Designing a minibinder for a Haloarchaeobius SRPBCC protein

This site asks a binder to handle two kinds of chemistry at once. Leucine, isoleucine and methionine side chains offer greasy surface, while arginines, glutamines and backbone groups nearby are costly to take away from water. The target is an SRPBCC domain-containing protein from Haloarchaeobius, and we begin with a helical minibinder of 83 residues.

Target sequence: MNEVEAAIEIDAPVDVVWTVLTDFEQYSEWNPYITAASGAATEGSRVEIRLTAQGGRTIRLAPQLDTVIENEVLEWSAQYLAPRLFHERHTIELEPSDDAETRVVQRVSFTGISADQMFSEASIRDGIEAMNQALKERTESLVVL

Starting binder: MSKKELVDELLSLAESGDASKFKKAVDLAPKLVKEVYGDKMSDDDFDNVDDIMDYFRNSDDKEKVMKTLTKIAEEAKKVVEAQ

Computed backbone of the complex, before any changes:
């Protein structure tokens, strides 16, 4: 399965977007793709997430945060069982466009024998595009207040 | 069951093309995975295997699941034969 990418422009400062993305305990309030998350946004830590899979069902993953660079990059990966059975990598990059605007780019890949059962490129794209739109709505609501 | 016995049994069930074998195959698969790979699995990994297999159990496309289970057993066979 190929890597899937989606980007969005958000009318919010990068630190506001980062705060929403790293507040894992609040994901269940806004995020249609990662419907629940918990853990600390600390590089090297393991967090728990629930993802919307193909067909509207959720699966639980326990990825490790591979890269946490404040206001720039949040990246995690999950390998279950053996590397060949299931592997997930998710990267979120933030780039300030100006003082009050942020570009968000998400890249997701699923590989391994079982991945096609739960995800397709189309289902992943739908998921991260929905997440991007929900992130935009949540972060922009915080700024307008 | 030994690792080899689990592999052979899952291959027999999944390759049979017999829809009546679906539940037995899906129930056996997590046991095979945990036996073959469990030395490298955390407690969270064990829970995640159960979640993935539950996803398979409830799939609308049982034929696709059976093909995937065949591949899982084939990969596990390679691991067992390399030991």
């Amino acid at each position: 399965m190929n890597e899937v990418e989606a980007a969005i422009e958000i009318d919010a400062p990068v630190d506001v977007v980062w705060t929403v993305l790293t507040d894992f305990e609040q994901y269940s309030e806004w995020n249609p793709y990662i419907t629940a998350a918990s853990g600390a946004a600390t590089e090297g830590s393991r967090v728990e997430i629930r993802l919307t899979a193909q067909g509207g069902r959720t699966i639980r993953l326990a990825p490790q945060l591979d890269t946490v660079i404040e206001n720039e990059v949040l990246e995690w990966s999950a390998q279950y069982l053996a590397p060949r059975l299931f592997h997930e990598r998710h990267t979120i990059e933030l780039e300030p466009s100006d003082d009050a605007e942020t570009r968000v780019v998400q890249r997701v890949s699923f590989t391994g024998i079982s991945a096609d059962q739960m995800f397709s490129e189309a289902s992943i794209r739908d998921g991260i595009e929905a997440m991007n739109q929900a992130l935009k709505e949540r972060t922009e609501s915080l700024v307008v207040l | 069951m030994s690792k080899k016995e689990l592999v052979d049994e899952l291959l027999s069930l999944a390759e049979s093309g017999d829809a009546s074998k679906f539940k037995k195959a899906v129930d056996l698969a997590p046991k095979l995975v945990k036996e073959v790979y469990g030395d490298k699995m955390s407690d969270d990994d064990f829970d995640n295997v159960d979640d993935i297999m539950d996803y398979f159990r409830n799939s609308d496309d049982k034929e696709k699941v059976m093909k995937t289970l065949t591949k899982i057993a084939e990969e596990a066979k390679k691991v067992v034969e390399a030991q």

All the structures and binding effects here come from a prediction model, and none from an experiment.

At the outset, binder helix 2 rests on the target loop carrying Leu81 and Ala82. Helix 3 runs past target Arg57, Arg60, Tyr80 and Met118, and helix 4 meets target Leu85, Ile113 and Gln117. Every mutation is in the binder, and each mutant is made from and compared with the baseline, the best design so far.

1. We change tyrosine 37 to methionine, aspartate 47 to glutamate, tyrosine 55 to leucine and asparagine 58 to aspartate, and predicted binding is about the same. The new acids form salt bridges, binder Glu47 with target Arg60 and binder Asp58 with target Arg57. However, the methionine gives up most of the packing on target Leu81 and Ala82, and the leucine loses a hydrogen bond to the backbone of target Gln54. Gains and losses may cancel, and we keep the starting design.

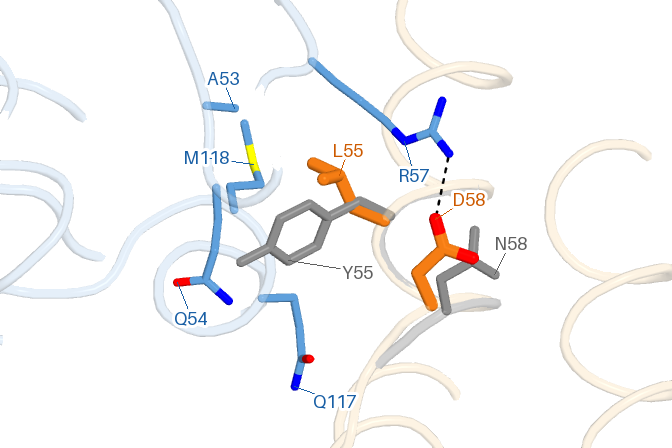
Tyrosine 55 to leucine and asparagine 58 to aspartate near target Gln54, Arg57 and Met118, with old side chains gray, new ones orange and target residues blue. Each close-up shows one of several predicted models, with close polar atoms joined by dashes; the description keeps to bonds found in a majority of the models.

2. Aspartate 44, aspartate 47 and phenylalanine 56 all go to serine, and isoleucine 72 to arginine; predicted binding is weaker. The original residues lie against target Ala62, Arg60, Ser114, Gln117 and Leu85, but the mutant cannot be placed reliably. Removing a ring and putting a charge beside a leucine are plausible costs, though we cannot separate them.

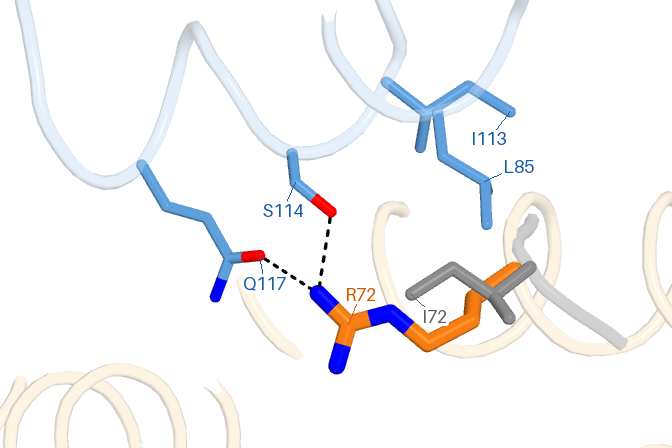
Isoleucine 72 to arginine, beside target Leu85, Ile113, Ser114 and Gln117.

3. Changing aspartate 43 to glutamate leaves predicted binding essentially unchanged. Neither side chain keeps a lasting contact with the target, so lengthening this helix 3 acid presumably matters little.

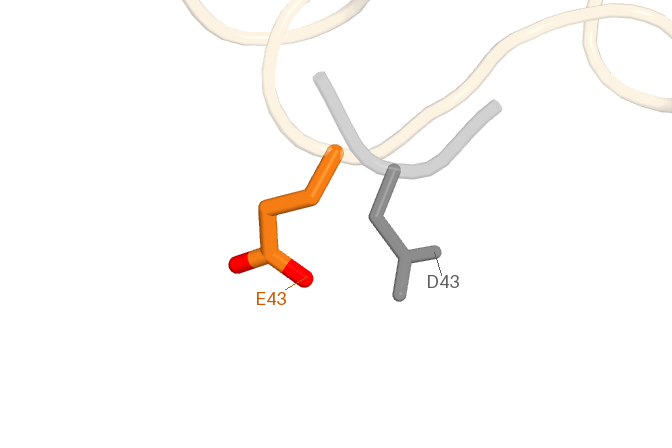
Aspartate 43 to glutamate, with no target residue near enough to draw.

4. Together, aspartate 45 to isoleucine, isoleucine 52 to tyrosine, lysine 64 to histidine and valine 65 to tyrosine are predicted to impair binding. In the baseline, binder Ile52 rests on target Met118, and binder Lys64 hydrogen-bonds to the backbone of target Asp116. A tyrosine might crowd the first contact and histidine fall short of the second, but there is no dependable pose to check.

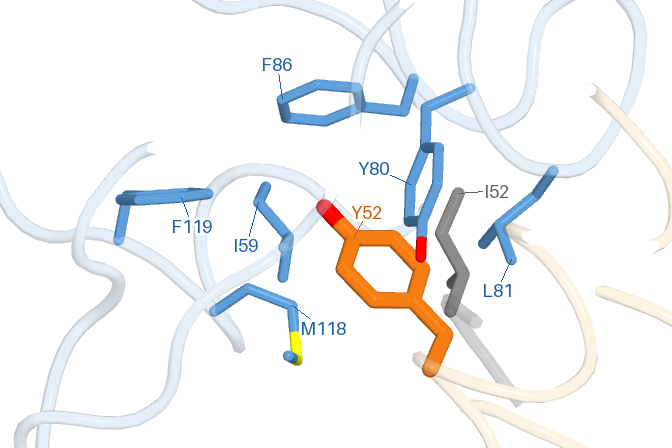
Isoleucine 52 to tyrosine, among target Tyr80, Leu81, Phe86 and Met118.

5. Asparagine 58 to aspartate, now alone, makes no appreciable difference to predicted binding. Both residues merely graze target Arg57. The salt bridge of the first mutant does not reappear, suggesting that it depends on the accompanying mutations.

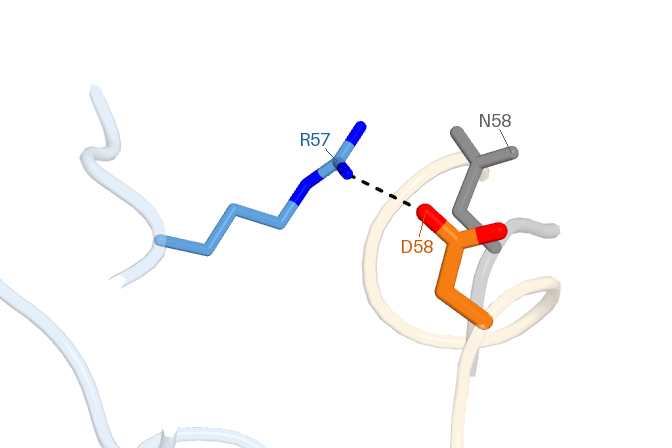
Asparagine 58 to aspartate, next to target Arg57.

6. Next come tyrosine 37 to arginine, valine 49 to glutamine, lysine 64 to arginine and glutamate 75 to arginine, and predicted binding weakens. Binder Tyr37 and Val49 originally cover target Leu81, while the other two positions meet target Asp116, Gln117 and Ile113. The new arrangement is uncertain. Polar groups probably cover a leucine poorly, and added positive charge may be unwelcome on an arginine-rich surface.

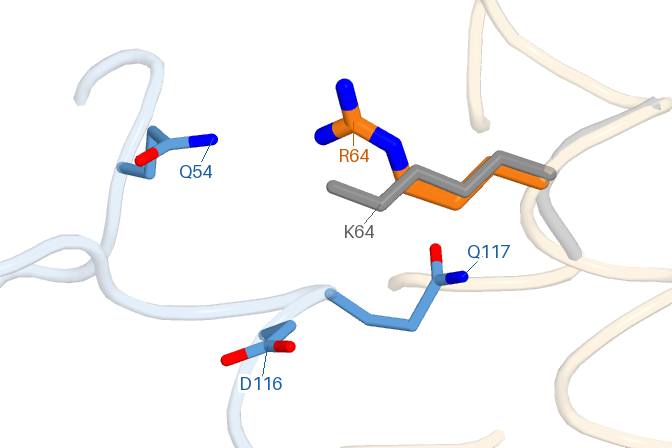
Lysine 64 to arginine, laid onto the baseline pose near target Gln54, Asp116 and Gln117.

7. With aspartate 45 to alanine, predicted binding holds roughly level. The aspartate only brushes target Gln79 and Tyr80, and the alanine finds no consistent partner, so in this pose little seems to be at stake. Our baseline is still the starting design.

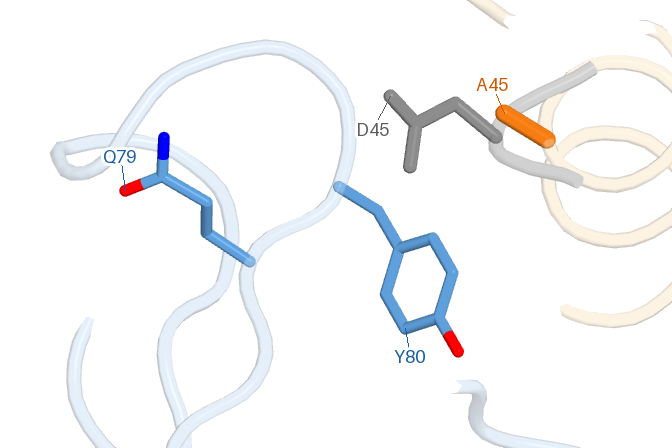
Aspartate 45 to alanine, near target Gln79 and Tyr80.

8. We combine tyrosine 37 to phenylalanine, lysine 40 to glutamate, serine 42 to aspartate and valine 79 to isoleucine, and predicted binding is much stronger. The pose shifts. The ring at binder position 37 moves from target Leu81 and Ala82 to target Ala82, Arg84 and Leu85. The other three positions previously have no stable contacts. Now binder Glu40 forms a salt bridge with target Arg84 and a backbone hydrogen bond to target Gln79, binder Ile79 leans on that same arginine, and binder Asp42 just reaches the target. The unchanged binder Asp45 also gains hydrogen bonds to target Gln79 and the Leu81 backbone.

Arginine has a charged tip on a hydrocarbon stem, so surrounding it with an acid and nonpolar groups plausibly helps, although no single mutation can take the credit. All four carry forward as the baseline.

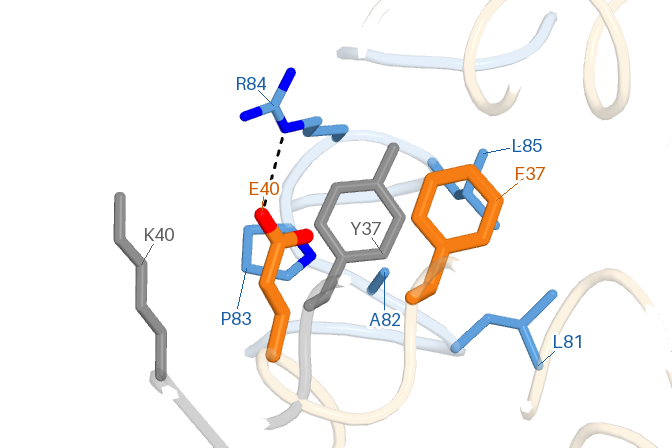
Tyrosine 37 to phenylalanine and lysine 40 to glutamate, along target Leu81 through Leu85.

9. Aspartate 45 to arginine, tyrosine 55 to arginine, phenylalanine 56 to tyrosine and glutamate 75 to alanine give weaker predicted binding. Binder position 45 trades its bonds to target Gln79 and Leu81 for one to the backbone of target Arg60, and the alanine loses the glutamate's packing on target Leu85. Binder Arg55 and Tyr56 add hydrogen bonds, including to target Gln54 and Ser114, respectively. These apparently fail to offset the lost contacts or the extra positive charge.

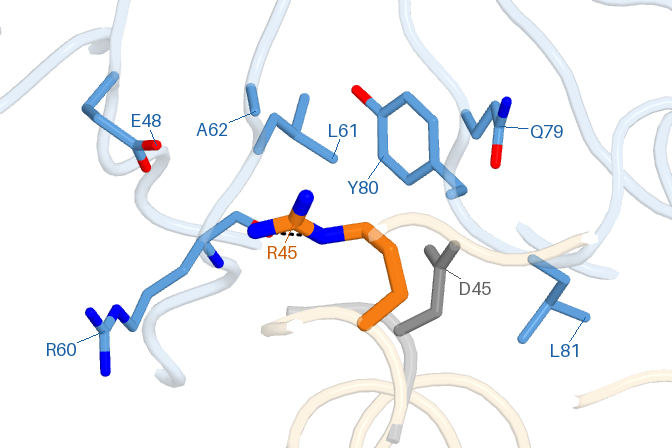
Aspartate 45 to arginine, with target Arg60, Leu61, Gln79 and Leu81.

10. Aspartate 51 to phenylalanine is predicted to impair binding severely. The aspartate has no steady partner, whereas the ring settles against target Thr58 and Ile59, so the contacts do not readily explain the result. One possibility is that the acid helps at a distance, by complementing nearby target arginines.

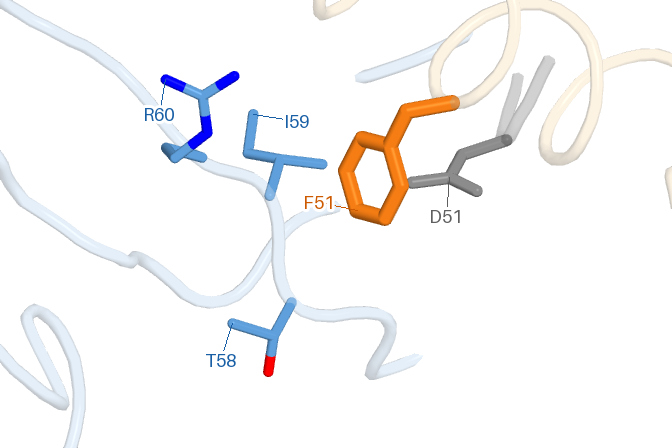
Aspartate 51 to phenylalanine, beside target Thr58, Ile59 and Arg60.

11. This mutant takes phenylalanine 37 to tyrosine, tyrosine 55 to phenylalanine, lysine 64 to glycine and threonine 68 to isoleucine, and its predicted binding is far weaker. With its hydroxyl restored, binder residue 37 leaves target Ala82 and Arg84 and hardly reaches Leu85. Target Gln117 loses both the lysine's packing and the threonine's hydrogen bond, while binder Phe55 keeps contact with target Arg57. The damage could lie at the loop, along binder helix 4, or both.

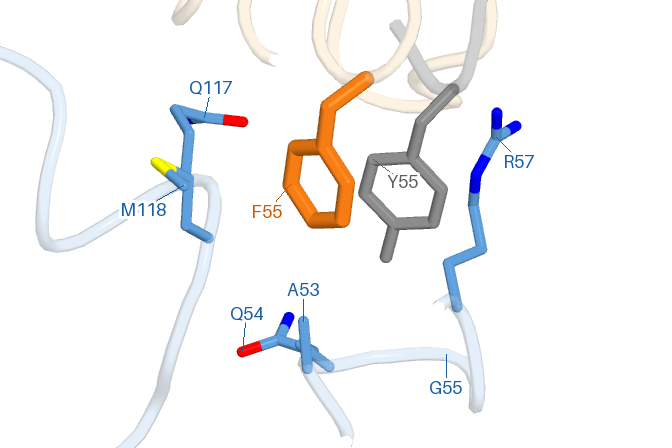
Tyrosine 55 to phenylalanine, near target Gln54, Arg57 and Met118.

12. Shortening glutamate 75 to aspartate sharply weakens predicted binding. The glutamate lies against target Leu85; the aspartate instead touches target Ile113 and forms a salt bridge with target Arg84. Meanwhile, binder Phe37 and Glu40 both lose their packing on that arginine. The shorter acid may draw it out of a better arrangement.

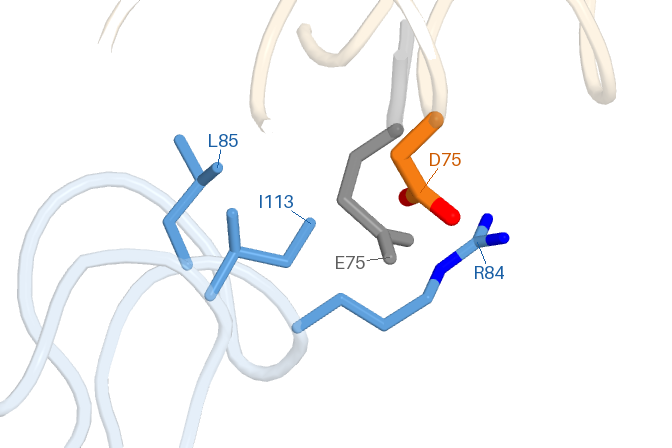
Glutamate 75 to aspartate, with target Arg84, Leu85 and Ile113.

13. When we change asparagine 48 to arginine, predicted binding is much weaker. The compact amide hydrogen-bonds to the backbone of target Arg60, whereas the long arginine bonds to target Tyr80. Farther away, binder Phe37 and Glu40 loosen their contacts with target Arg84, which suggests that the asparagine helps seat the binder as a whole.

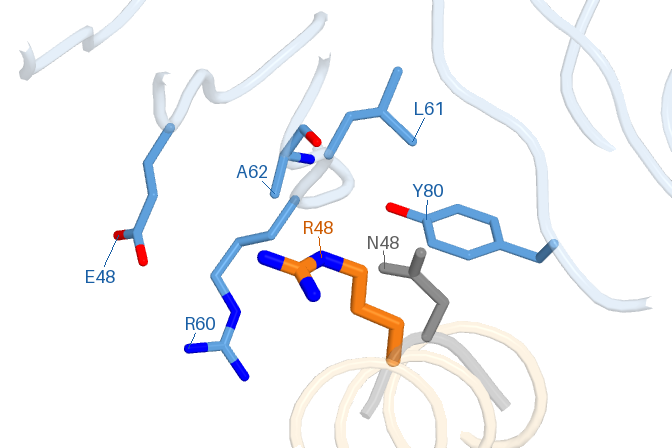
Asparagine 48 to arginine near target Arg60 and Tyr80, with the old binder laid onto the new pose.

14. Aspartate 42 to alanine, aspartate 44 to tyrosine, isoleucine 52 to alanine and glutamate 75 to aspartate are predicted to impair binding greatly. No trustworthy pose emerges. The mutations remove the acid that pairs binder position 44 with target Arg60, and trim the isoleucine covering target Leu81. Since the mutation at 75 is already damaging alone, we cannot tell what the others cost.

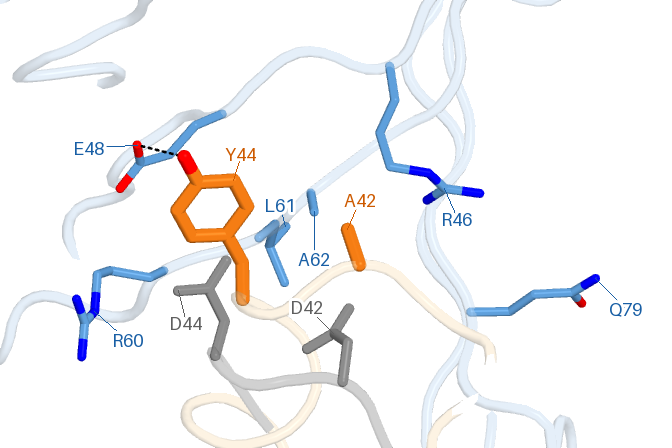
Aspartate 44 to tyrosine and aspartate 42 to alanine, near target Arg46, Glu48, Arg60 and Gln79.

15. Glutamate 40 to arginine makes predicted binding far weaker. The glutamate's salt bridge with target Arg84 becomes impossible, and the binder no longer docks with confidence. Facing one positive charge with another is the likely cause, and this single mutation supports a role for the acid itself.

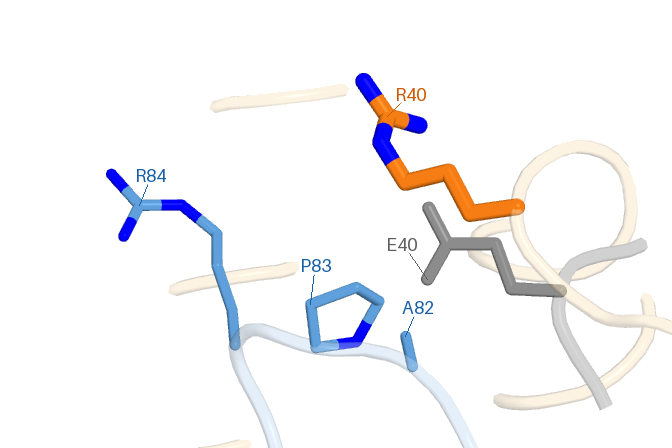
Glutamate 40 to arginine, by target Ala82, Pro83 and Arg84.

16. We make aspartate 45 to alanine on the current baseline, and it is predicted to improve binding greatly. The aspartate's hydrogen bonds to target Gln79 and the Leu81 backbone give way to simple packing against both residues. Nearby, binder Asp42 gains a salt bridge with target Arg46, and binder Val33 and Met41 reach target Leu85 and Ala82, respectively. Binder Glu40 loses its packing and backbone hydrogen bond but keeps its salt bridge.

Why is the same mutation neutral in mutant 7? There, position 45 is peripheral. The shifted pose brings it into the interface, where a methyl group probably fits without the cost of stripping water from a charge. This mutant becomes the baseline.

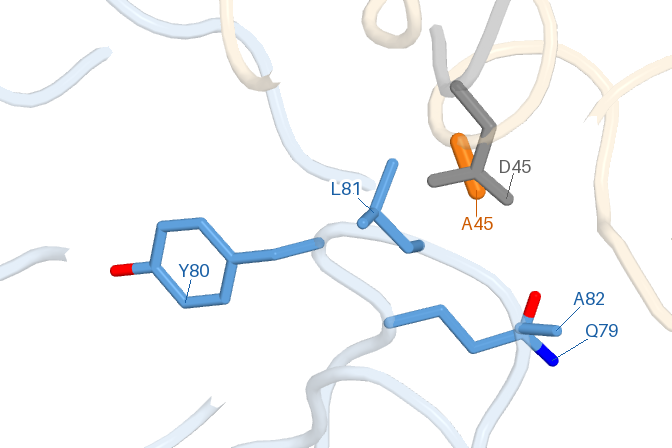
Aspartate 45 to alanine, against target Gln79, Tyr80, Leu81 and Ala82.

17. With valine 33 to tyrosine, glutamate 40 to arginine, tyrosine 55 to glutamate and isoleucine 72 to alanine, predicted binding is much weaker. Binder Tyr33 adds a hydrogen bond to target Ser114, and binder Glu55 pairs with target Arg57 but loses the tyrosine's contacts with target Gln54 and Phe119. The alanine scarcely reaches target Leu85 and Ile113, which the isoleucine covers, and the bridge from position 40 to target Arg84 is gone. Given mutant 15, that charge reversal could suffice to explain the loss.

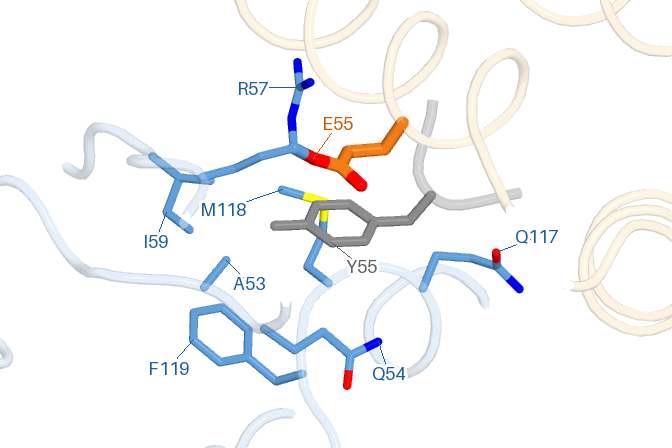
Tyrosine 55 to glutamate, among target Gln54, Arg57, Met118 and Phe119.

The best design overall is mutant 16, with a confidently modelled interface and much stronger predicted binding than the start. It carries tyrosine 37 to phenylalanine, lysine 40 to glutamate, serine 42 to aspartate, aspartate 45 to alanine and valine 79 to isoleucine.

Final binder: MSKKELVDELLSLAESGDASKFKKAVDLAPKLVKEVFGDEMDDDAFDNVDDIMDYFRNSDDKEKVMKTLTKIAEEAKKIVEAQ

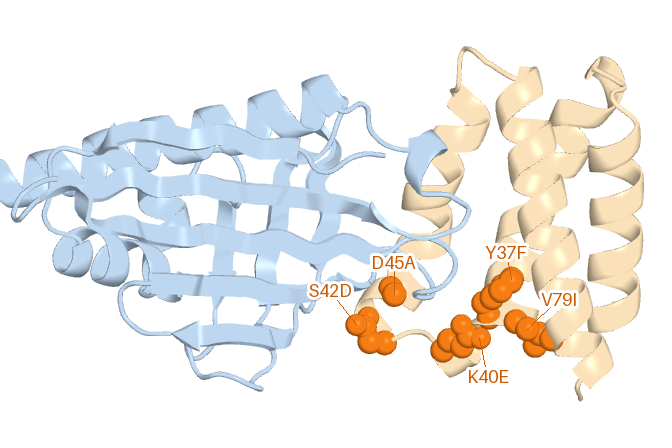
The final complex, with the target pale blue, the binder pale orange and side chains that differ from the start as orange spheres.

So what does this target want? The predictions favor nonpolar cover for its loop from Leu81 to Leu85, supplied by binder Val33, Phe37, Met41, Val49, Ile52, Ile72 and Ile79, with a small alanine at 45 once that position meets the loop. Around this they favor acids: binder Glu40 and Glu75 for target Arg84, binder Asp42 for target Arg46, binder Asp44 for target Arg60, and binder Asp51 and Asp54 for target Arg57. Binder Asn48, Tyr55 and Lys64 hydrogen-bond to the target backbone, and binder Thr68 to target Gln117.

The evidence is firmest at binder positions 40, 45, 48, 51 and 75, where single mutations have large effects. The predictions argue against arginine at 40 or 48, an enclosed aspartate at 45, phenylalanine at 51 and a shorter acid at 75, even when the substitution offers a new contact of its own.